Mutations in a nanobody designed against the sarcosine oxidase gamma subunit

The target was the gamma subunit of sarcosine oxidase from Alphaproteobacteria: MSYDVQIDRLGRVAVFDLKGTADAVGAWVKDILPAFPVRPNTRTEKNGVALCYIGRNHWLLRAARDAEERLEQRLKPTNCPADISIVRVSDTLTFFHVTGPDAADVMAIACPLDLHETVFPPDAVTYSEFFGLKALVTRCEGGFECAVEQSFGDMVADYLARATA

The starting nanobody, numbered sequentially rather than by an antibody scheme, was: QVQLQESGGGLVQAGGSLRLSCTTSGFIYIGYLLSWFRQAPGEEREFVGAILWVDGTTYYADSVKGRFTISRDNAKNTFYLQMNSLKTEDTAVYYCAAFARETIGTLNPAYWGQGTQVTVSS

Predicted starting complex, target first:
Amino acid sequence: MSYDVQIDRLGRVAVFDLKGTADAVGAWVKDILPAFPVRPNTRTEKNGVALCYIGRNHWLLRAARDAEERLEQRLKPTNCPADISIVRVSDTLTFFHVTGPDAADVMAIACPLDLHETVFPPDAVTYSEFFGLKALVTRCEGGFECAVEQSFGDMVADYLARATA
Amino acid sequence: QVQLQESGGGLVQAGGSLRLSCTTSGFIYIGYLLSWFRQAPGEEREFVGAILWVDGTTYYADSVKGRFTISRDNAKNTFYLQMNSLKTEDTAVYYCAAFARETIGTLNPAYWGQGTQVTVSS
């Protein structure tokens, strides 16, 4: 019995860790960010750039690889004001897409979240677990996106391939 | 249902060795990922290593590579963590865990042991 699912491990994803109030961060970089999410554990998106509300005064910016250099130049992590912090963290995470009709069933193998849309809506983002590892979980087109520390990527990829065959 | 029980923890001096066992009271099948985690007081739980039951492939956290080895004994439904060249930083409660597909359309819980204390003294 096999799952009807597509598992993709993404190449490099542009990721920046942002700390500071929405006002302070916005004053520095407002032109290039989506609207700041107002509720914890939600995200907004504009022009392929997602802004995730992951903690008090703590945001994660996610974009495609081809935007990374432009975002670095605009965000100026090494020159930001003292009341905010911006760090490029792209190299620390690896991303998986789990998509297809059985995507939720595959996620359930490793993730304890209730992923039903009434509990985990389209704009949800939250830290949870994936095979006991700390993981950031969001929705994507047709399923879910899950990010784990880069060092776990090969193990997660191998298990998902074997568990879904 | 699967139950996991760790054994083999104890006190050991730095530089020493210790072997932990994780014994299951249930059927372990091809799709299982079997893992060791550890947690020191006040710290988040940390991945140590894992073995894929189907073919014996192993994975290790960078902090333990070259010092720790995971193996299995299919006949005894047991897998092991051999810890060599122990450091005081290895002091923690060690847990085994199993991640398995049960049935399509049902929740697939992780199975966790109760933990065994390893203390490494200088």
């Amino acid at each position: 019995m096999s799952y009807d699912v597509q598992i993709d491990r993404l190449g490099r994803v542009a990721v920046f860790d942002l700390k500071g109030t929405a006002d302070a961060v916005g004053a520095w970089v407002k032109d290039i960010l989506p609207a700041f999410p107002v509720r914890p554990n939600t995200r907004t998106e504009k022009n392929g750039v997602a802004l995730c509300y992951i903690g008090r005064n703590h945001w994660l910016l996610r974009a495609a690889r081809d935007a990374e250099e432009r975002l670095e130049q605009r965000l100026k992590p090494t020159n930001c004001p003292a009341d905010i912090s911006i760090v490029r963290v792209s190299d620390t995470l690896t991303f998986f897409h789990v998509t297809g009709p059985d995507a939720a069933d595959v996620m359930a193998i490793a993730c304890p979240l209730d992923l039903h849309e009434t509990v985990f809506p389209p704009d949800a983002v939250t830290y949870s677990e994936f095979f006991g590892l700390k993981a950031l979980v969001t929705r994507c087109e047709g399923g879910f996106e899950c990010a784990v520390e880069q060092s776990f990527g090969d193990m997660v990829a191998d298990y998902l391939a074997r568990a879904t065959a | 249902q699967v139950q996991l029980q760790e054994s083999g923890g104890g006190l050991v001096q730095a530089g020493g060795s210790l072997r932990l066992s994780c014994t299951t009271s249930g059927f372990i099948y091809i799709g299982y990922l079997l893992s060791w985690f550890r947690q020191a007081p006040g710290e988040e739980r940390e991945f140590v290593g894992a073995i894929l039951w189907v073919d014996g492939t192993t994975y290790y956290a960078d902090s333990v590579k070259g010092r720790f080895t995971i193996s299995r004994d299919n006949a005894k439904n047991t897998f092991y963590l051999q810890m060599n060249s122990l450091k005081t930083e290895d002091t923690a409660v060690y847990y085994c865990a199993a991640f398995a597909r049960e049935t399509i359309g049902t929740l697939n819980p992780a199975y966790w042991g109760q933990g065994t204390q390893v203390t490494v003294s200088s």

Every structure and outcome described here came from computational prediction, and none was confirmed by experiment.

The first trial assessed the binder variant carrying p.Gly31Ile in CDR1 and p.Ile104Arg in CDR3; it was predicted to bind less strongly than the starting design. The mutations added a branched side chain to one loop and a positive charge to another. Neither design could be placed reliably on the target, so no contacts explained the difference. The starting design remained the incumbent, the best design so far.

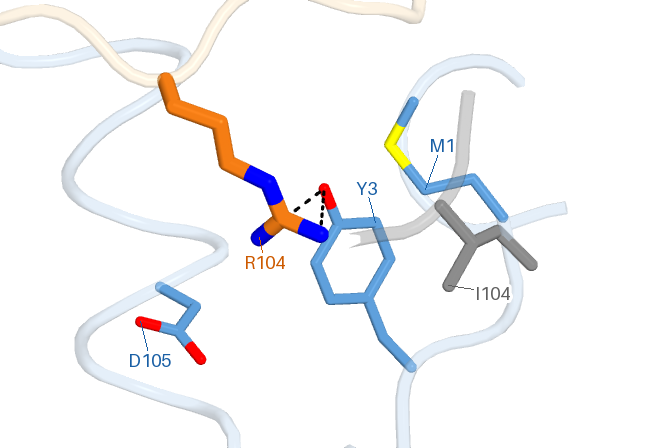
Binder mutation p.Ile104Arg, with the old binder overlaid on the new pose, the old side chain gray, the new one orange, and target Met1, Tyr3 and Asp105 blue. Here and below, any dashes link polar atoms that lie close in one sampled model; the text follows the consensus of the predictions, so the two can differ.

In the second trial, p.Leu52Phe in CDR2 and p.Glu102Pro in CDR3 produced far tighter predicted binding than the incumbent's. A well-defined complex appeared, in which Phe52 lay against target Asp158, Tyr159 and Arg162 on one helix, and Pro102 against target Ile109. An aromatic ring offers a broad face to such side chains, while proline stiffens a loop and suits a nonpolar neighbor better than glutamate does. Either mutation could have driven the gain, and both were carried forward.

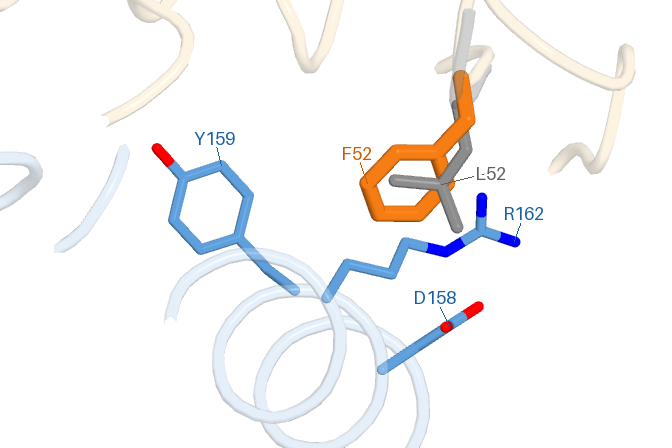
Binder mutation p.Leu52Phe beside target Asp158, Tyr159 and Arg162.

The third trial's variant, with p.Thr57His and p.Thr103Trp, was expected to lose much of the incumbent's affinity. Binder Thr57 in CDR2 had hydrogen-bonded to target Arg162, whereas Thr103 in CDR3 had no consistent partner. The variant had no dependable binding mode and was dropped. Loss of the hydrogen bond was one plausible cause, and the bulk of tryptophan another.

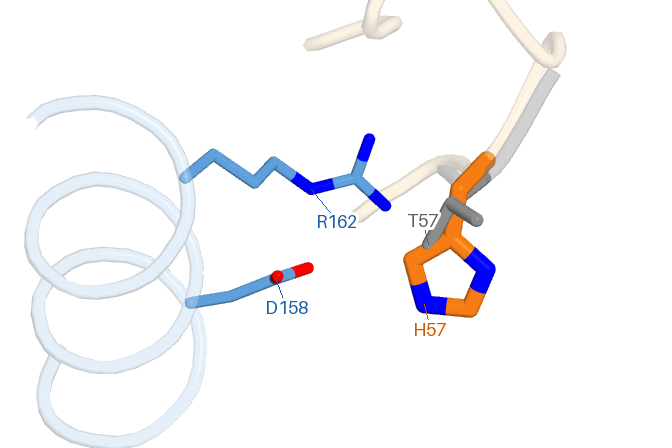
Binder mutation p.Thr57His with target Asp158 and Arg162.

Following p.Tyr32Val and p.Thr103Arg in the fourth trial, the target was predicted to be bound about as well as by the incumbent. In CDR1, valine gave up the contact of Tyr32 with target Arg162, while the long Arg103 reached target Met1. The changes may have offset each other, or both may have mattered little. Neither was kept.

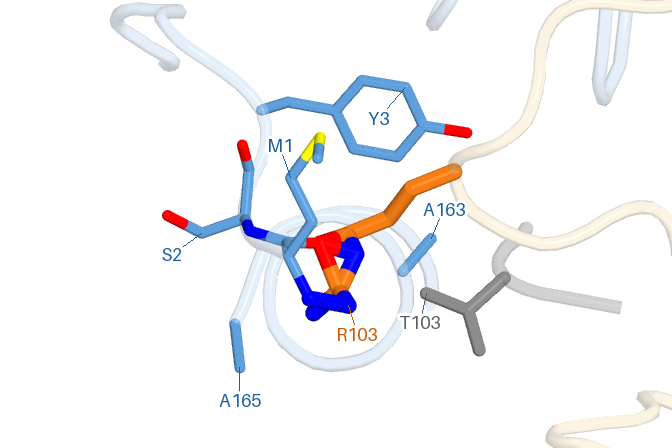
Binder mutation p.Thr103Arg with target Met1, Ser2, Tyr3, Ala163 and Ala165.

The fifth trial, p.Phe52Arg, counted as a heavy loser for predicted binding. With the ring that had covered target Asp158, Tyr159 and Arg162 gone, the binder no longer settled in a definite position. Arginine might in principle have paired with Asp158, but it probably supplied a poorer packing surface and brought like charge close to Arg162. Phe52 stayed.

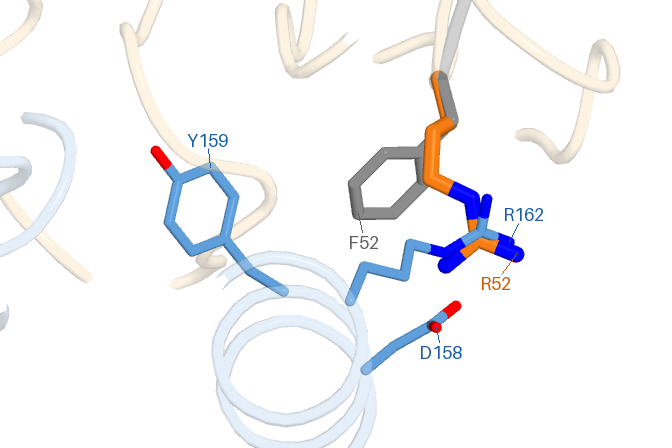
Binder mutation p.Phe52Arg, overlaid on the earlier pose, with target Asp158, Tyr159 and Arg162.

In the sixth trial, p.Phe52Gln made for a far worse binder in the prediction, again without a credible complex. Since glutamine is neutral, charge repulsion could not account for both replacements. The simpler inference was that this patch of target helix favored a flat, nonpolar ring, which the incumbent retained.

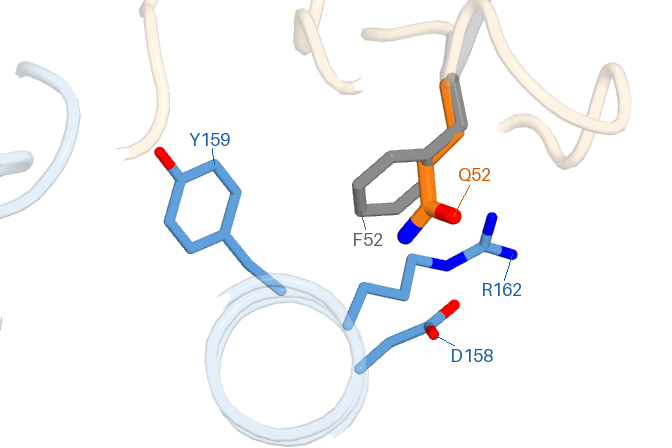
Binder mutation p.Phe52Gln, overlaid on the earlier pose, with target Asp158, Tyr159 and Arg162.

The seventh trial assessed p.Tyr59Arg with p.Thr103Val; the variant was computed to bind far less strongly than the incumbent. Binder Tyr59 in CDR2 had rested on target Met155 and Asp158 and hydrogen-bonded to the latter, a double role suited to a ring bearing a hydroxyl. No reliable arrangement survived, and the pair was discarded. Suspicion fell mainly on position 59, because Thr103 had no lasting contact to lose, although the two were not separated.

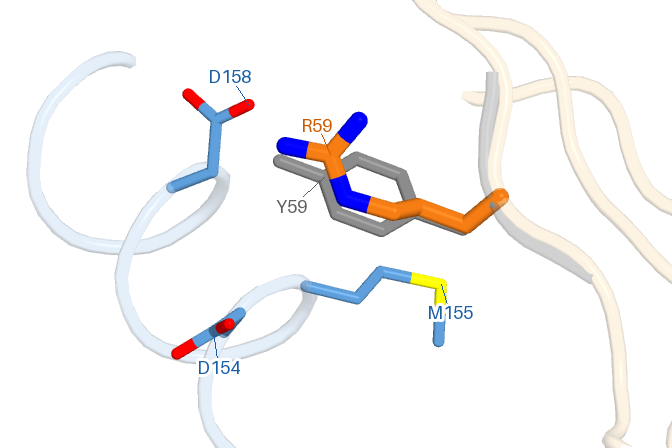
Binder mutation p.Tyr59Arg, overlaid on the earlier pose, with target Asp154, Met155 and Asp158.

In the eighth trial, p.Tyr59Met and p.Pro102Leu produced much looser modelled binding than the incumbent's. Methionine lacked the ring and hydroxyl that had met target Met155 and Asp158, and leucine released the backbone constraint beside target Ile109. The variant's placement was too uncertain to show which mattered more, and it was set aside.

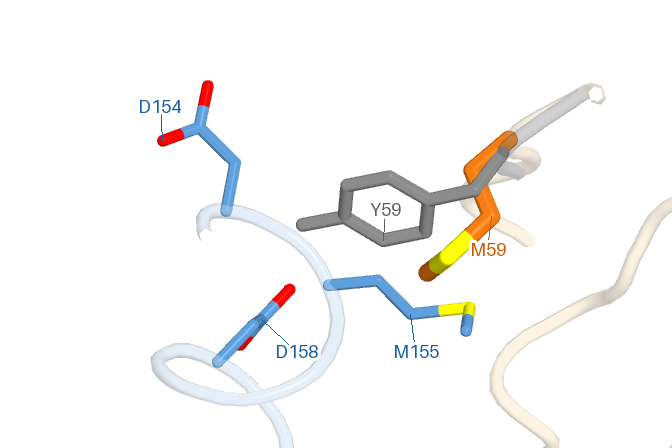
Binder mutation p.Tyr59Met, overlaid on the earlier pose, with target Asp154, Met155 and Asp158.

The ninth trial's variant, with p.Phe99Ser and p.Thr103Tyr in CDR3, was expected to lose a great deal of affinity. Binder Phe99 had lain against target Phe131 and Gly132, a nonpolar loop surface that a small, polar serine would cover poorly. That may explain why no convincing complex formed, though the tyrosine could have contributed. The incumbent stood.

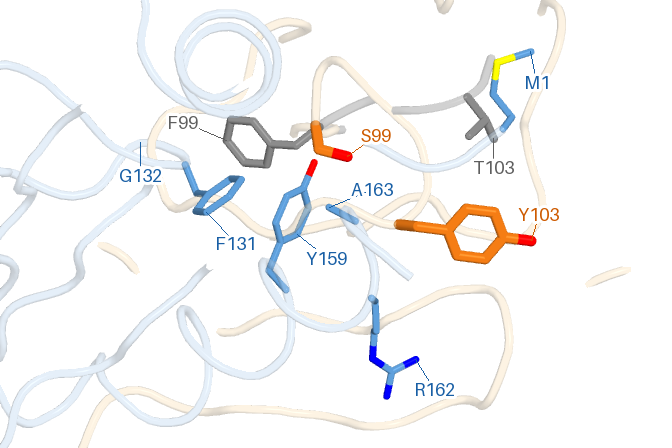
Binder mutations p.Phe99Ser and p.Thr103Tyr, overlaid on the earlier pose, with target residues including Met1, Phe131, Gly132 and Tyr159.

Following p.Asp55Glu and p.Pro102Phe in the tenth trial, the target was predicted to be bound far worse than by the incumbent. Binder Asp55 in CDR2 had formed a salt bridge with target Arg162. Glutamate kept the charge but lengthened its reach, and phenylalanine replaced the compact proline at target Ile109 with a large ring. Either could have spoiled the fit. The variant had no well-defined position and was rejected.

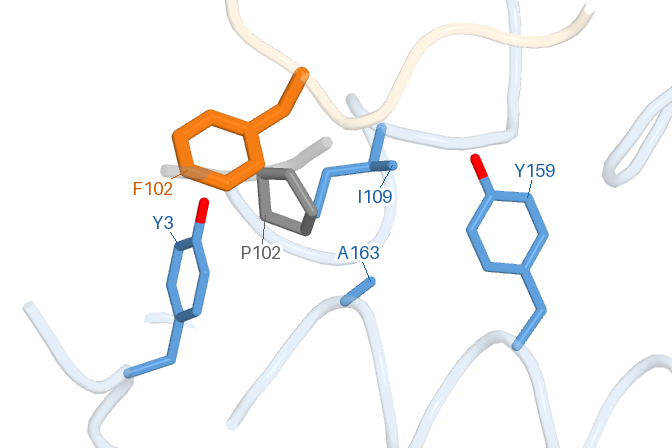
Binder mutation p.Pro102Phe with target Tyr3, Ile109, Tyr159 and Ala163.

The eleventh trial, p.Ile28Thr in CDR1, counted as a winner for predicted binding. Neither residue touched the target consistently, so the contacts did not explain the gain. A smaller, more polar side chain may have influenced the loop indirectly. Thr28 joined the incumbent.

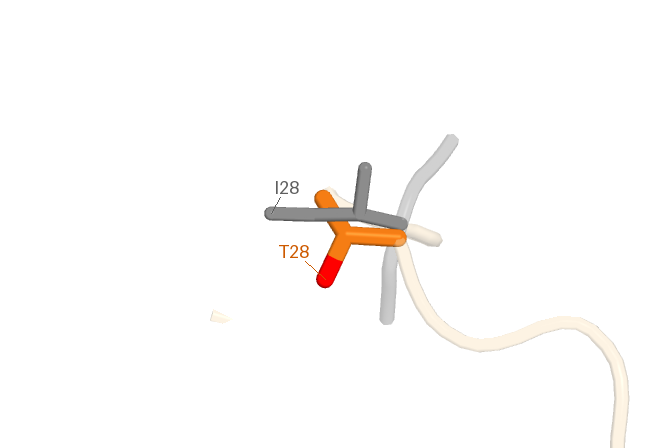
Binder mutation p.Ile28Thr, with no target residue near enough to be drawn.

In the twelfth trial, p.Ala50Ile in CDR2 made for a much poorer predicted binder. Alanine had only grazed target Met155, which might have suggested room for a larger hydrophobic group. Yet with isoleucine the binder could not be positioned reliably, perhaps because the branched side chain crowded the target or its own neighbors. Ala50 was retained.

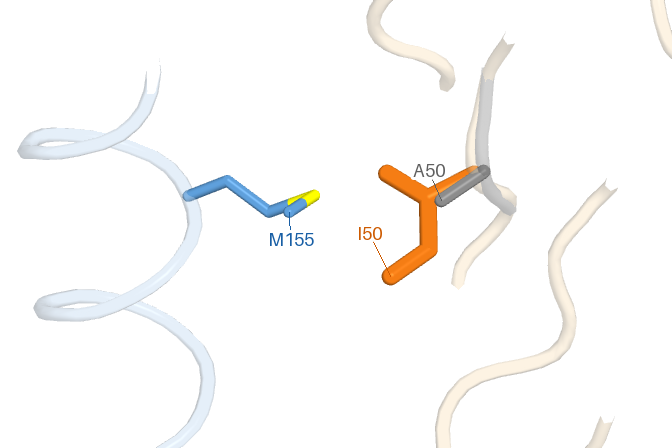
Binder mutation p.Ala50Ile, overlaid on the earlier pose, with target Met155.

The thirteenth trial assessed p.Phe99Trp with p.Pro102Leu; the variant was modelled as binding less strongly than the incumbent and was not kept. Trp99 preserved the packing against target Phe131, Gly132 and Tyr159 but lost a backbone hydrogen bond to Tyr159. Leu102 still met target Ile109 and added a backbone hydrogen bond to target Tyr3, against which binder Ile104 now rested. Elsewhere, binder Arg101 lost its hydrogen bond to the backbone of target Met1, and binder Trp112 left target Gly132. The larger side chains apparently shifted the fit. Because a defined complex survived with Leu102, the eighth trial's collapse more likely involved the removal of Tyr59.

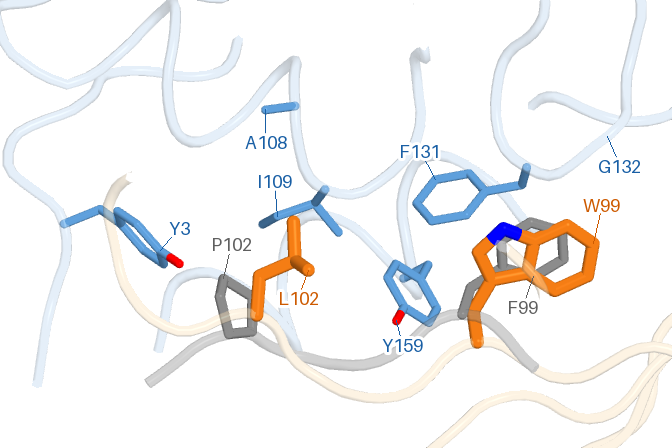
Binder mutations p.Phe99Trp and p.Pro102Leu with target Tyr3, Ala108, Ile109, Phe131, Gly132 and Tyr159.

In the fourteenth trial, p.Leu107Tyr in CDR3 produced looser computed binding than the incumbent's. Leucine had brushed target Ala108, and tyrosine made an equally faint contact with target Pro112. Meanwhile the binder's framework residue Trp112 lost its packing against target Gly132. The ring seemed to disturb the interface while adding little, and the incumbent was unchanged.

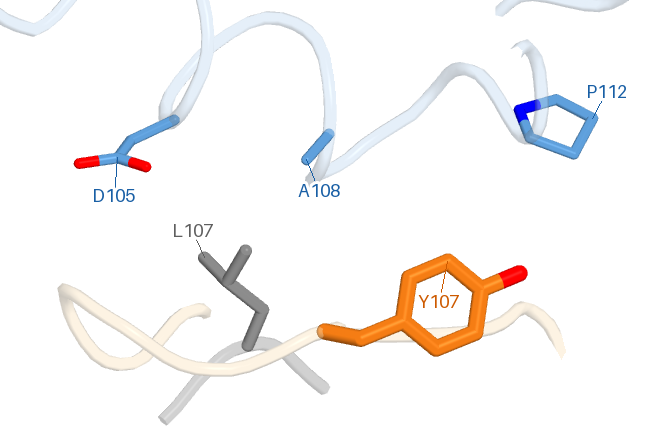
Binder mutation p.Leu107Tyr with target Asp105, Ala108 and Pro112.

The fifteenth trial's variant, with p.Gly31Phe and p.Leu107Tyr, was expected to gain affinity, and it became the incumbent. Gly31 had lightly touched target Tyr159, but neither new ring held a persistent contact. Binder Tyr32 gained packing against target Ala163, while Tyr59 lost target Asp154, and Phe99 lost both target Gly132 and its backbone hydrogen bond to target Tyr159. Since Tyr107 alone had been unfavorable, the improvement pointed to Phe31, at least in this pairing. The contacts offered no clear reason, though replacing a flexible glycine may have reshaped CDR1.

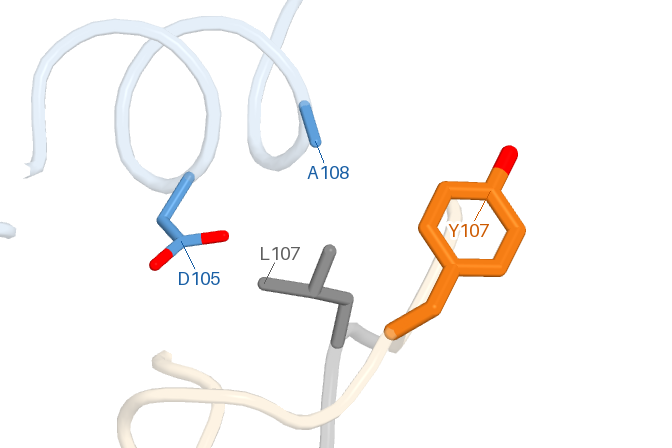
Binder mutation p.Leu107Tyr with target Asp105 and Ala108.

Following p.Tyr32Gly and p.Ser35Asp in the sixteenth trial, the target was predicted to be bound about as well as by the incumbent. Glycine surrendered the contacts with target Arg162 and Ala163, but binder Phe31 took up both and also reached target Phe131, suggesting that one CDR1 ring could stand in for its neighbor. Ser35 had skimmed target Tyr159, and Asp35 only skimmed that residue and Phe131. Binder Phe52 lost its contact with target Asp158. Neither mutation was adopted.

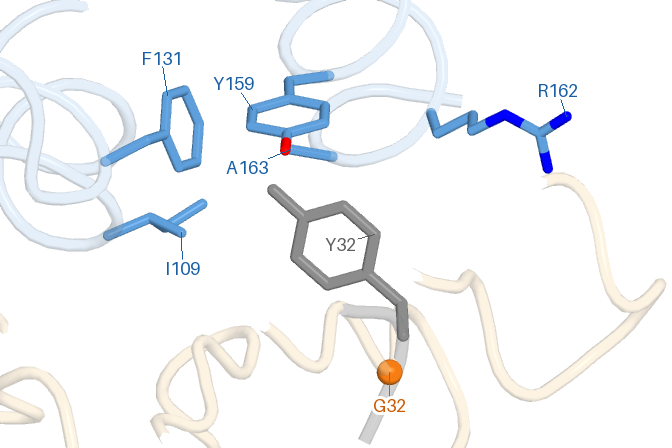
Binder mutation p.Tyr32Gly with target Ile109, Phe131, Tyr159, Arg162 and Ala163.

The seventeenth trial, p.Asp55Lys with p.Ile104Tyr, counted as a loser for predicted binding by a wide margin. Lysine reversed the charge that had paired with target Arg162, and tyrosine enlarged the side chain lying against target Tyr3. No trustworthy complex remained, and the incumbent was kept. Repulsion in place of a salt bridge was a likely cause, but crowding at position 104 could not be excluded.

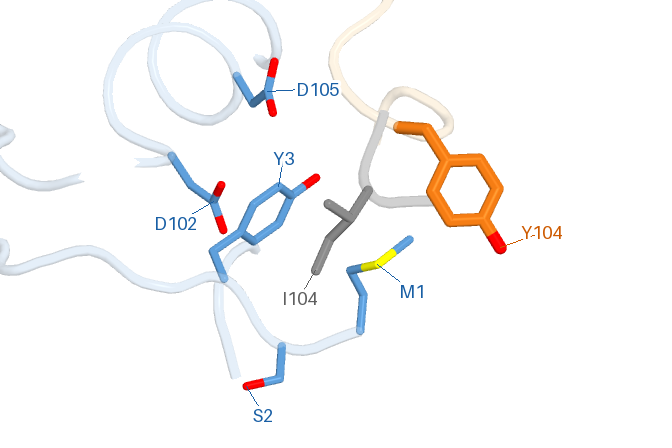
Binder mutation p.Ile104Tyr with target Met1, Ser2, Tyr3, Asp102 and Asp105.

The best design overall was that of the fifteenth trial, carrying p.Ile28Thr, p.Gly31Phe, p.Leu52Phe, p.Glu102Pro and p.Leu107Tyr. It had a confidently modelled interface and was predicted to bind far better than the starting nanobody.

Its sequence was: QVQLQESGGGLVQAGGSLRLSCTTSGFTYIFYLLSWFRQAPGEEREFVGAIFWVDGTTYYADSVKGRFTISRDNAKNTFYLQMNSLKTEDTAVYYCAAFARPTIGTYNPAYWGQGTQVTVSS

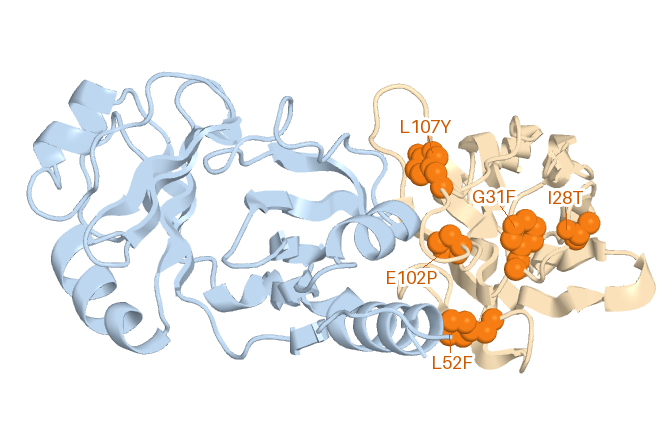
The whole final complex, with the target pale blue, the binder pale orange and the side chains that differ from the start as orange spheres.

The predictions favored a binder that covered the target helix around Met155, Asp158, Tyr159 and Arg162 with aromatic rings and matching polar groups. The clearest requirement was the ring of binder Phe52. Beside it, Tyr59 supplied packing and a hydrogen bond to target Asp158, while the acidic Asp55 and small, polar Thr57 engaged target Arg162, although these three were only ever changed alongside other residues. In CDR1, a ring at either 31 or 32 could cover target Arg162 and Ala163.

The favored design also set nonpolar Leu33 and Phe99 against target Phe131, compact Pro102 against target Tyr3 and Ile109, and Ile104 against Tyr3, while Arg101 hydrogen-bonded to the backbone at both ends of the target chain. The unmutated framework contributed too, with Phe37 and Trp112 on target Gly132, Phe47 on target Leu133, Phe152 and Met155, and Arg45 paired with target Glu129.

The predictions disfavored polar or charged replacements for Phe52 and added bulk at Ala50. Less certainly, because the evidence came from paired mutations, they disfavored a positive charge at 55, removal of the rings at 59 and 99, and larger residues at 102. Once the central contacts were in place, they favored preserving them and varying nearby loop positions, such as 28 and 31, that had little direct contact with the target.